# A helical minibinder against a Peribacillus NAD(P)H-binding protein

The site on this NAD(P)H-binding protein from Peribacillus poses a problem of mixed chemistry. Its aliphatic and aromatic side chains lie beside a strand whose backbone offers hydrogen bonds, and lysines and arginines sit close by. A binder has to cover the greasy surface without leaving polar groups cut off from water and short of partners. All structures and binding outcomes described here are computed predictions, and none comes from an experiment.

Target sequence: MDKNGAIKLVDAAKKNGIERFVMLSSFGSDNPEQAQEGMRHYLEAKHDADEYLKASELTYTIVRPVTLTNEQAIGKIFADEKVDHTNKSIPRTDVAAVLAQSVIEEKTFNKTFKIFSGTLRIKEALNNI

Starting binder sequence: SPWSQIAAILIVIFQVIMESREIAEENADETVEDFKELLKEYRPSKNIKKLAKSILDMIEEEFEDNPEDKEMLKLFKKFKKKFEKKLEEE

Computed backbone of the complex, before any changes:
């Protein structure tokens, strides 16, 4: 799906008076030109959606997970605005929990940050950003 | 506001489903179940459930007005059907 569905969701939120938006982005979306072969188009779409959301008037949070897995959730992550490189991964269910918790977590409002599996409970990790 | 928070949660759920589309539709079912407890933490009344359905309808209408969004509309309708079923089970 090379049309940017995330931008359509941002537009739908704005049209309907929704003021809060948490974006599922990707670890490499800040530098899509450095992407591995085959990932550049995907990361360019994520980058475009991130920038579109930042330029909106919505109270945003942009979450950039590393590689997602189908493993069981562990409920523990690391979250940081500045992470250069990692070979880590994160269960999809933990990513979903981070996104959902971010909706109400004021420390994440208008923040962009990267996540991967770690040792902090999700709420604690989000409060350290 | 509870309205914006419920809407944001619905949009999060749909984004997770969009991200896992190529993996399997089984992940969509698991994702809806995992977020069910977050909706309960808002202690949804009949009014909040009605608002959630209204938000889902408004998002669907947005995709229907854009013919290039046919694949997104199909995925969204599938999500909406599953989510509304889960709301009614409570």

The binder has 90 residues and four helices. Helix 1 supplies most of the starting interface, helix 2 meets the target helix bearing Ala96 and Ala100, and helices 3 and 4 face the target's N-terminal helix. Each round applies its mutations to the running best, initially the starting design.

## The end of helix 3 and the charged contacts

Round 1 makes D65Q/N66T, and predicted binding is essentially unchanged. Binder Asp65 has no stable partner, and its glutamine replacement only grazes target Lys15. Threonine at 66 rests against target Lys8 more fully than asparagine does. These small additions bring no evident advantage, so the starting design stays.

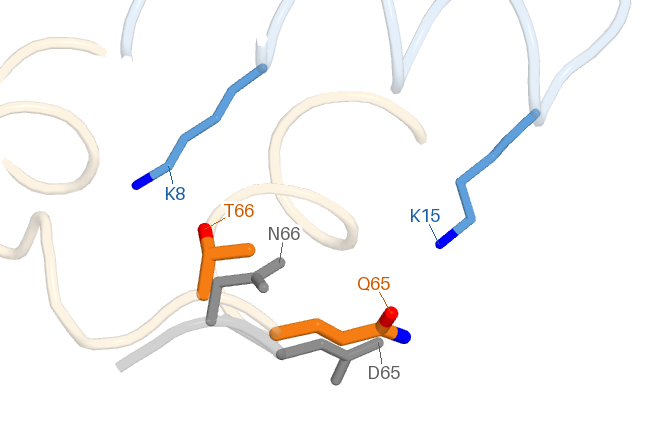
N66T and D65Q beside target Lys8 and Lys15, with old side chains in gray, new ones in orange and target residues in blue. Only one of the repeated predictions is pictured each time, with dashes for its possible hydrogen bonds; the discussion ignores those that don't recur across predictions.

Round 2, E19K/E62R, scores far below the running best. Binder Glu19 hydrogen-bonds to target Tyr42 and pairs with target Lys46, while binder Glu62 pairs with target Lys15. The variant has no reliable placement, so its contacts cannot be read. Exchanging both salt bridges for like-charge neighbors is a likely cause, though the individual costs cannot be separated.

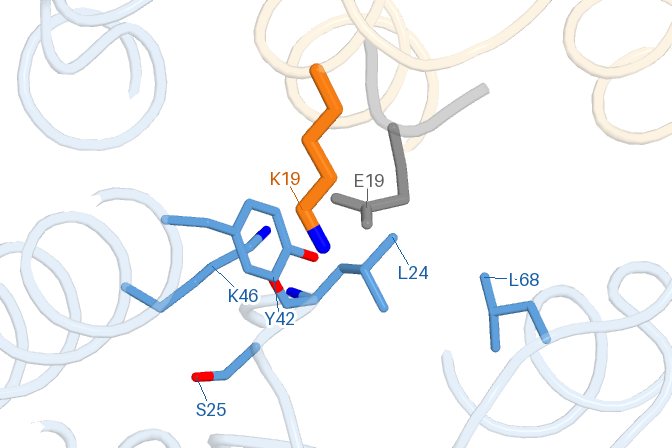
E19K laid onto the earlier design's pose, near target Leu24, Tyr42 and Lys46.

## Helix 1 and its neighbors

In round 3, V12K/N27D makes predicted binding much weaker. Binder Val12 nestles against target Val22 and Leu99, whereas binder Asn27 only brushes target Asn70 and Arg92. No convincing complex emerges. I suspect the lysine, which would have to shed water to put its charge among hydrocarbons.

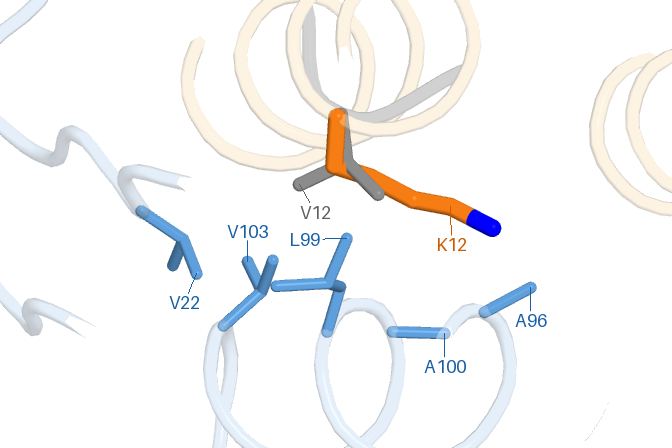
V12K among target Val22, Ala96, Leu99, Ala100 and Val103.

Round 4 combines V12L/E30I/I59V/E71D, with a strongly negative predicted effect. The binding geometry is again unresolved. Binder Glu30 and Glu71 have no persistent contacts to lose, and binder Ile59 just skims target Leu9. Leucine keeps position 12 hydrophobic but may be too large for the space, although the other mutations could also disturb the bundle.

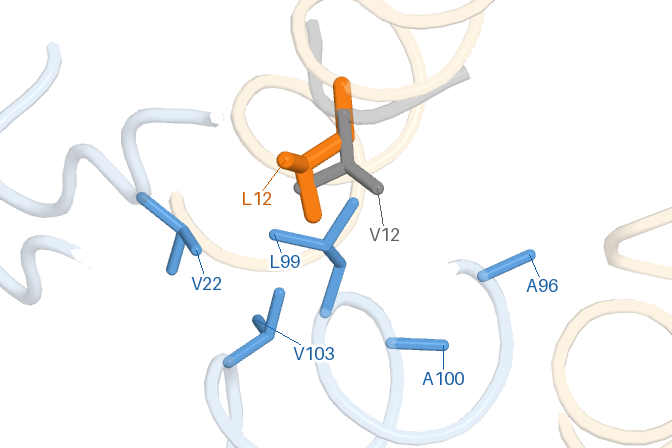
V12L with target Val22, Leu99 and their neighbors.

With A7S/I11N/I23L/E30Q, round 5 also scores far below the running best. Binder Ala7 lies against target Ile18, and binder Ile11 against target Leu9 and Phe21, while positions 23 and 30 make little or no contact. The variant cannot be positioned with confidence. Serine and asparagine plausibly suit this oily patch poorly, since its side chains offer them no hydrogen bonds.

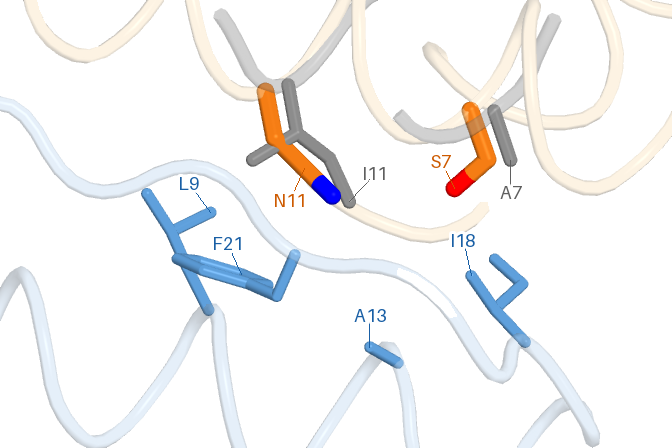
I11N and A7S facing target Leu9, Ala13, Ile18 and Phe21.

Round 6 introduces A8G/D69N, and predicted binding is weaker. Glycine removes the methyl group that meets target Arg20 and Val103, and it generally destabilizes helices. Asparagine removes the charge that pairs binder Asp69 with target Lys8. Either could matter, and the new complex is too uncertain to decide between them.

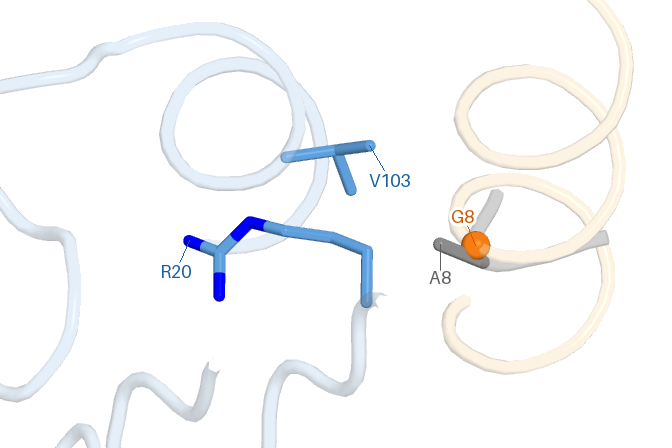
A8G next to target Arg20 and Val103.

The predicted effect of A8Y/Q15N in round 7 is large and negative. Binder Gln15 hydrogen-bonds to the strand backbone at target Val22 and Leu24, and asparagine, a methylene shorter, may not reach. Tyrosine meanwhile puts a bulky ring where alanine fits against target Arg20 and Val103. Without a dependable model of the bound variant, both explanations remain inferences.

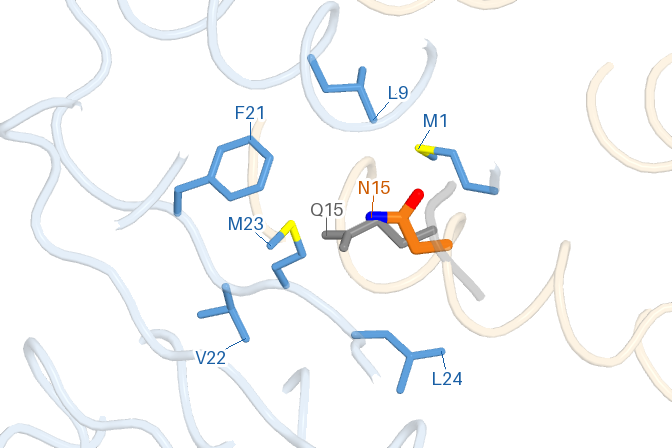
Q15N alongside the target strand from Phe21 to Leu24.

Round 8 tries A7S/F35H and gives far weaker predicted binding. In the starting design, binder Phe35 covers target Ala96 and Ala100, and binder Ala7 touches target Ile18. The variant finds no well-defined position. Both mutations add polarity to nonpolar contacts, but A7S also appears in round 5, so the histidine cannot be singled out.

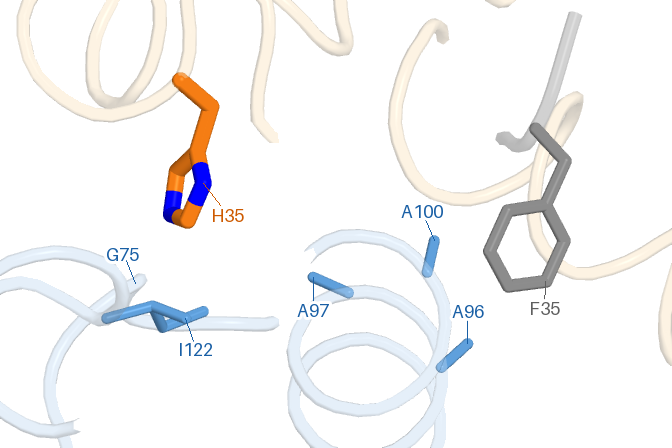
F35H laid onto the earlier design's pose, near target Ala96, Ala97 and Ala100.

In round 9, E19K/E62V scores far below the running best. Its docking is uncertain, as in round 2. Valine at 62 avoids placing a positive charge by target Lys15, yet offers no rescue. That points to what the two rounds share: lysine at binder position 19 and the removal of both acids.

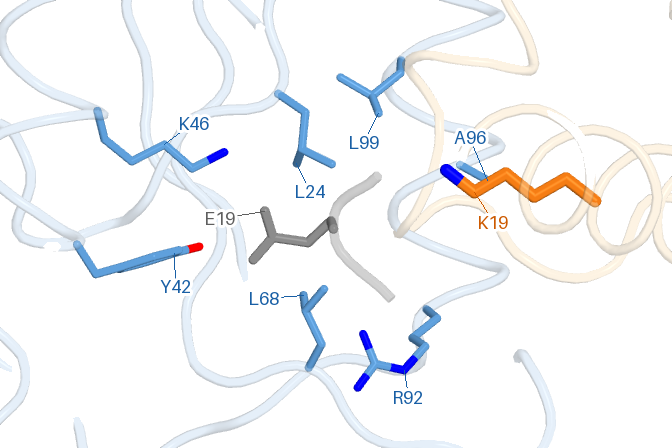
E19K superposed on the earlier design's pose, with target Leu24, Tyr42, Lys46 and Arg92.

## Where helices 1 and 2 meet the target

Round 10 makes I9L/D34I, and predicted binding is stronger. Binder position 9 shifts its contact from target Val103 to Ala100. At 34, an aspartate glancing off target Thr93 becomes an isoleucine lightly touching target Ala96, Ala97 and Ala100. Elsewhere, binder Ser20 gains a hydrogen bond to target Arg92, while binder Glu62 loses its salt bridge. Better hydrophobic coverage of the alanine-rich face may explain the gain, and both mutations enter the running best.

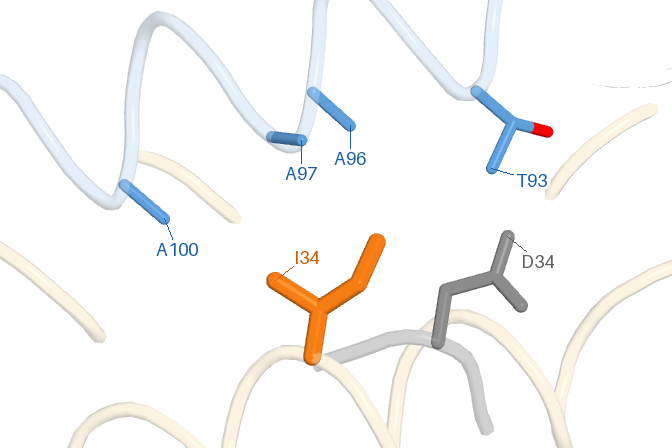
D34I opposite target Thr93, Ala96, Ala97 and Ala100.

Round 11, M18E/E19D/R21D/L38Q, scores above that new running best. Binder position 18 leaves target Gly5 for Met1, hydrogen-bonding to its backbone. The shorter acid at 19 stays against target Leu24 but trades target Tyr42 and Lys46 for a salt bridge with Arg92. Binder Gln38 keeps target Ala100 and gives up Ile104, and position 21 has no lasting contact before or after.

Salt bridges also return from binder Glu62 and Asp69 to target Lys15 and Lys8, respectively, while a few nonpolar contacts lapse. A more acidic binder may suit these basic surroundings, but no single mutation can take the credit. All four are carried forward.

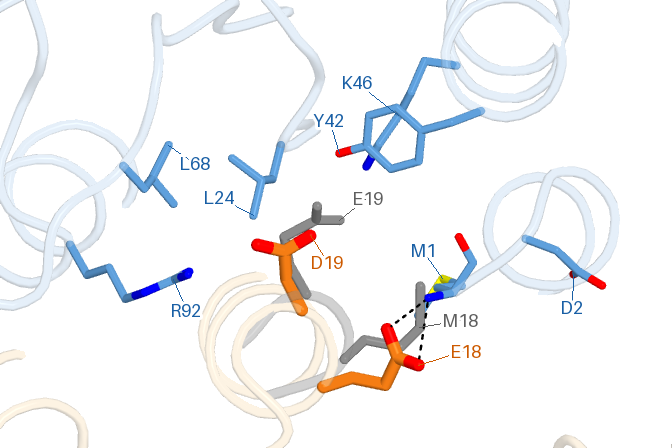
E19D and M18E with target Met1, Leu24, Tyr42, Lys46 and Arg92.

## Along the target's N-terminal helix

For F14L/E30N in round 12, the predicted effect is negative. Leucine at 14 still touches target Met1 and Leu9, though with less surface than phenylalanine offers. Binder Glu30 by now hydrogen-bonds to target Thr93, which asparagine scarcely reaches. Binder Asn27 picks up a bond to that threonine, but binder Gln38 and Met72 lose contacts. The smaller side chains seem to fit less well overall, and neither is kept.

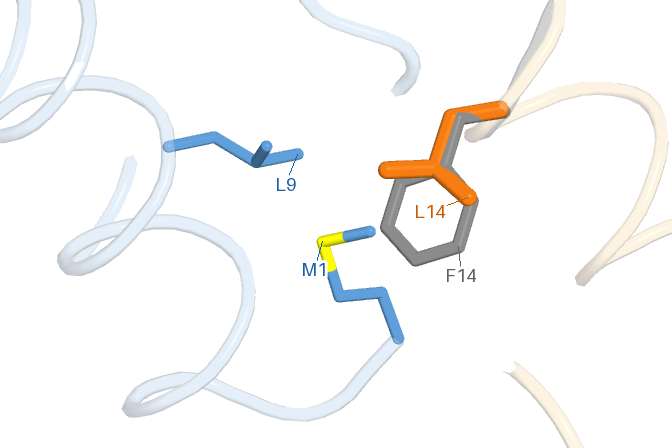
F14L beside target Met1 and Leu9.

Round 13 brings A28I/E62M/D69L/M72Q and scores below the running best. The salt bridges to target Lys15 and Lys8 disappear: binder Met62 settles against target Leu9 instead, and binder Leu69 finds no regular partner. Position 72 loses target Gly5, while 28 stays off the interface. The lost charge pairing is a reasonable explanation, though it is confounded by the loss of the methionine at 72.

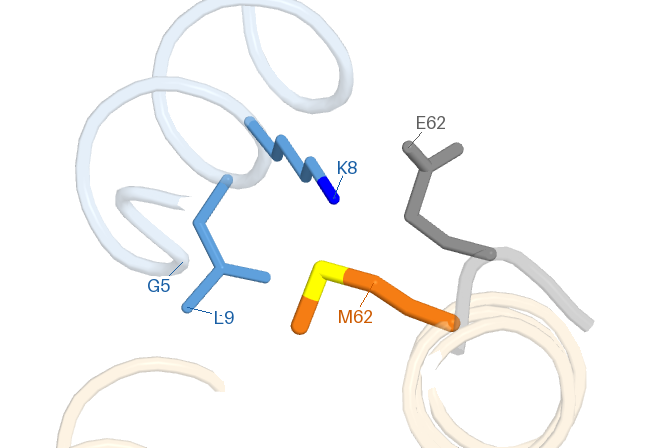
E62M near target Gly5, Lys8 and Leu9, with the old binder laid onto the new pose.

## The ends of helix 1

In round 14, P2V/I23M has a positive predicted effect and becomes the running best. Neither position holds a contact with the target before or after, so direct interactions do not explain it. Farther away, binder Glu62 gains a hydrogen bond to target Asn16, and binder Phe63 and Met72 meet target Ala12 and Leu9, respectively. Binder Ser20 parts from target Arg92. The bundle may simply sit a little differently.

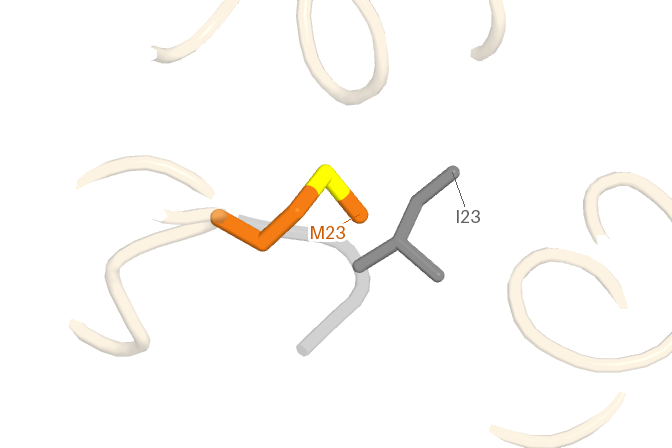
I23M with the old binder laid onto the new pose and no target residue near enough to draw.

Predicted binding is far weaker in round 15, with D19W/F63E/N66D/M72Y. Binder Trp19 spreads over target Leu24, Leu68, Arg92 and Val95 but forfeits the salt bridge. Position 63 loses target Ala12, binder Asp66 pairs with target Lys8, and position 72 moves from target Gly5 and Leu9 to Met1.

Other contacts appear, including a salt bridge from binder Glu22 to target Arg92. However, binder Gln15 and Val16 lose their packing against target Leu24 and Ala96, and binder Glu30 loses its hydrogen bond. The new interactions may come at the price of a well-seated helix 1.

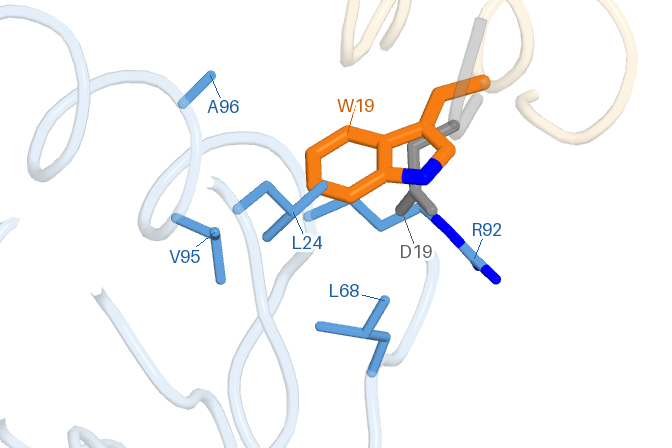
D19W among target Leu24, Leu68, Arg92 and Val95, with the old binder laid onto the new pose.

## The flanks of helices 2 and 3

Round 16, F35I/I59L, scores below the running best. Binder Phe35 no longer has a sustained target contact at this stage, and isoleucine only brushes target Ala100. Position 59 touches the target in neither form. Still, binder Glu30 and Phe63 lose packing against target Thr93 and Ala12, which suggests that changes within the bundle can carry through to its binding face.

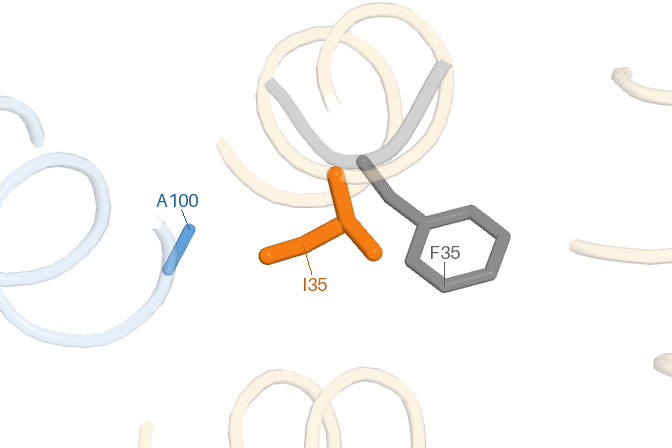
F35I near target Ala100.

Round 17 makes N27E/S54K, and predicted binding is weaker. Binder Asn27 lightly touches target Asn70 and Arg92, whereas glutamate grazes only the former and makes no salt bridge. Position 54 remains out of contact. Binder Trp3 loses target Gly17 and binder Met72 loses target Leu9, while binder Ser20 regains target Arg92. These scattered shifts give no clear cause.

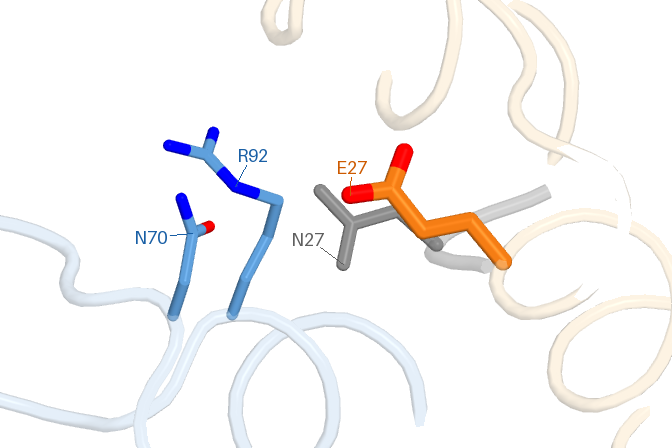
N27E beside target Asn70 and Arg92.

## The whole interface

The overall best is the design from round 14, which carries P2V/I9L/M18E/E19D/R21D/I23M/D34I/L38Q. It scores far above the start, and its interface is predicted with confidence.

Final binder sequence: SVWSQIAALLIVIFQVIEDSDEMAEENADETVEIFKEQLKEYRPSKNIKKLAKSILDMIEEEFEDNPEDKEMLKLFKKFKKKFEKKLEEE

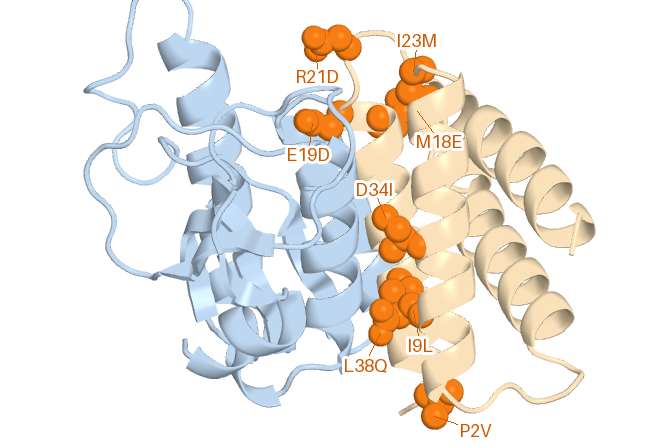
The final complex, with the target in pale blue, the binder in pale orange and side chains that differ from the start as orange spheres.

Every round changes several residues, so the preferences at individual positions are inferred. The predictions favor a closely fitted, mostly nonpolar helix 1: alanines at binder positions 7 and 8, Ile11 against target Phe21, valine at 12 against target Val22 and Leu99, and phenylalanine at 14 over target Met1 and Leu9. Within that face, binder Gln15 has the reach to hydrogen-bond to the strand backbone. Binder Leu9 and Ile34 give aliphatic cover to the target's alanine-rich helix.

Around this center, the predictions favor acids, with binder Asp19, Glu62 and Asp69 paired to target Arg92, Lys15 and Lys8, respectively, and binder Glu30 bonded to target Thr93. They disfavor designs that reverse or remove those charges, put polar groups into the hydrophobic center, enlarge binder positions 8, 12 or 19, or shorten binder Gln15. Added contacts are no guarantee of stronger predicted binding when established ones are displaced.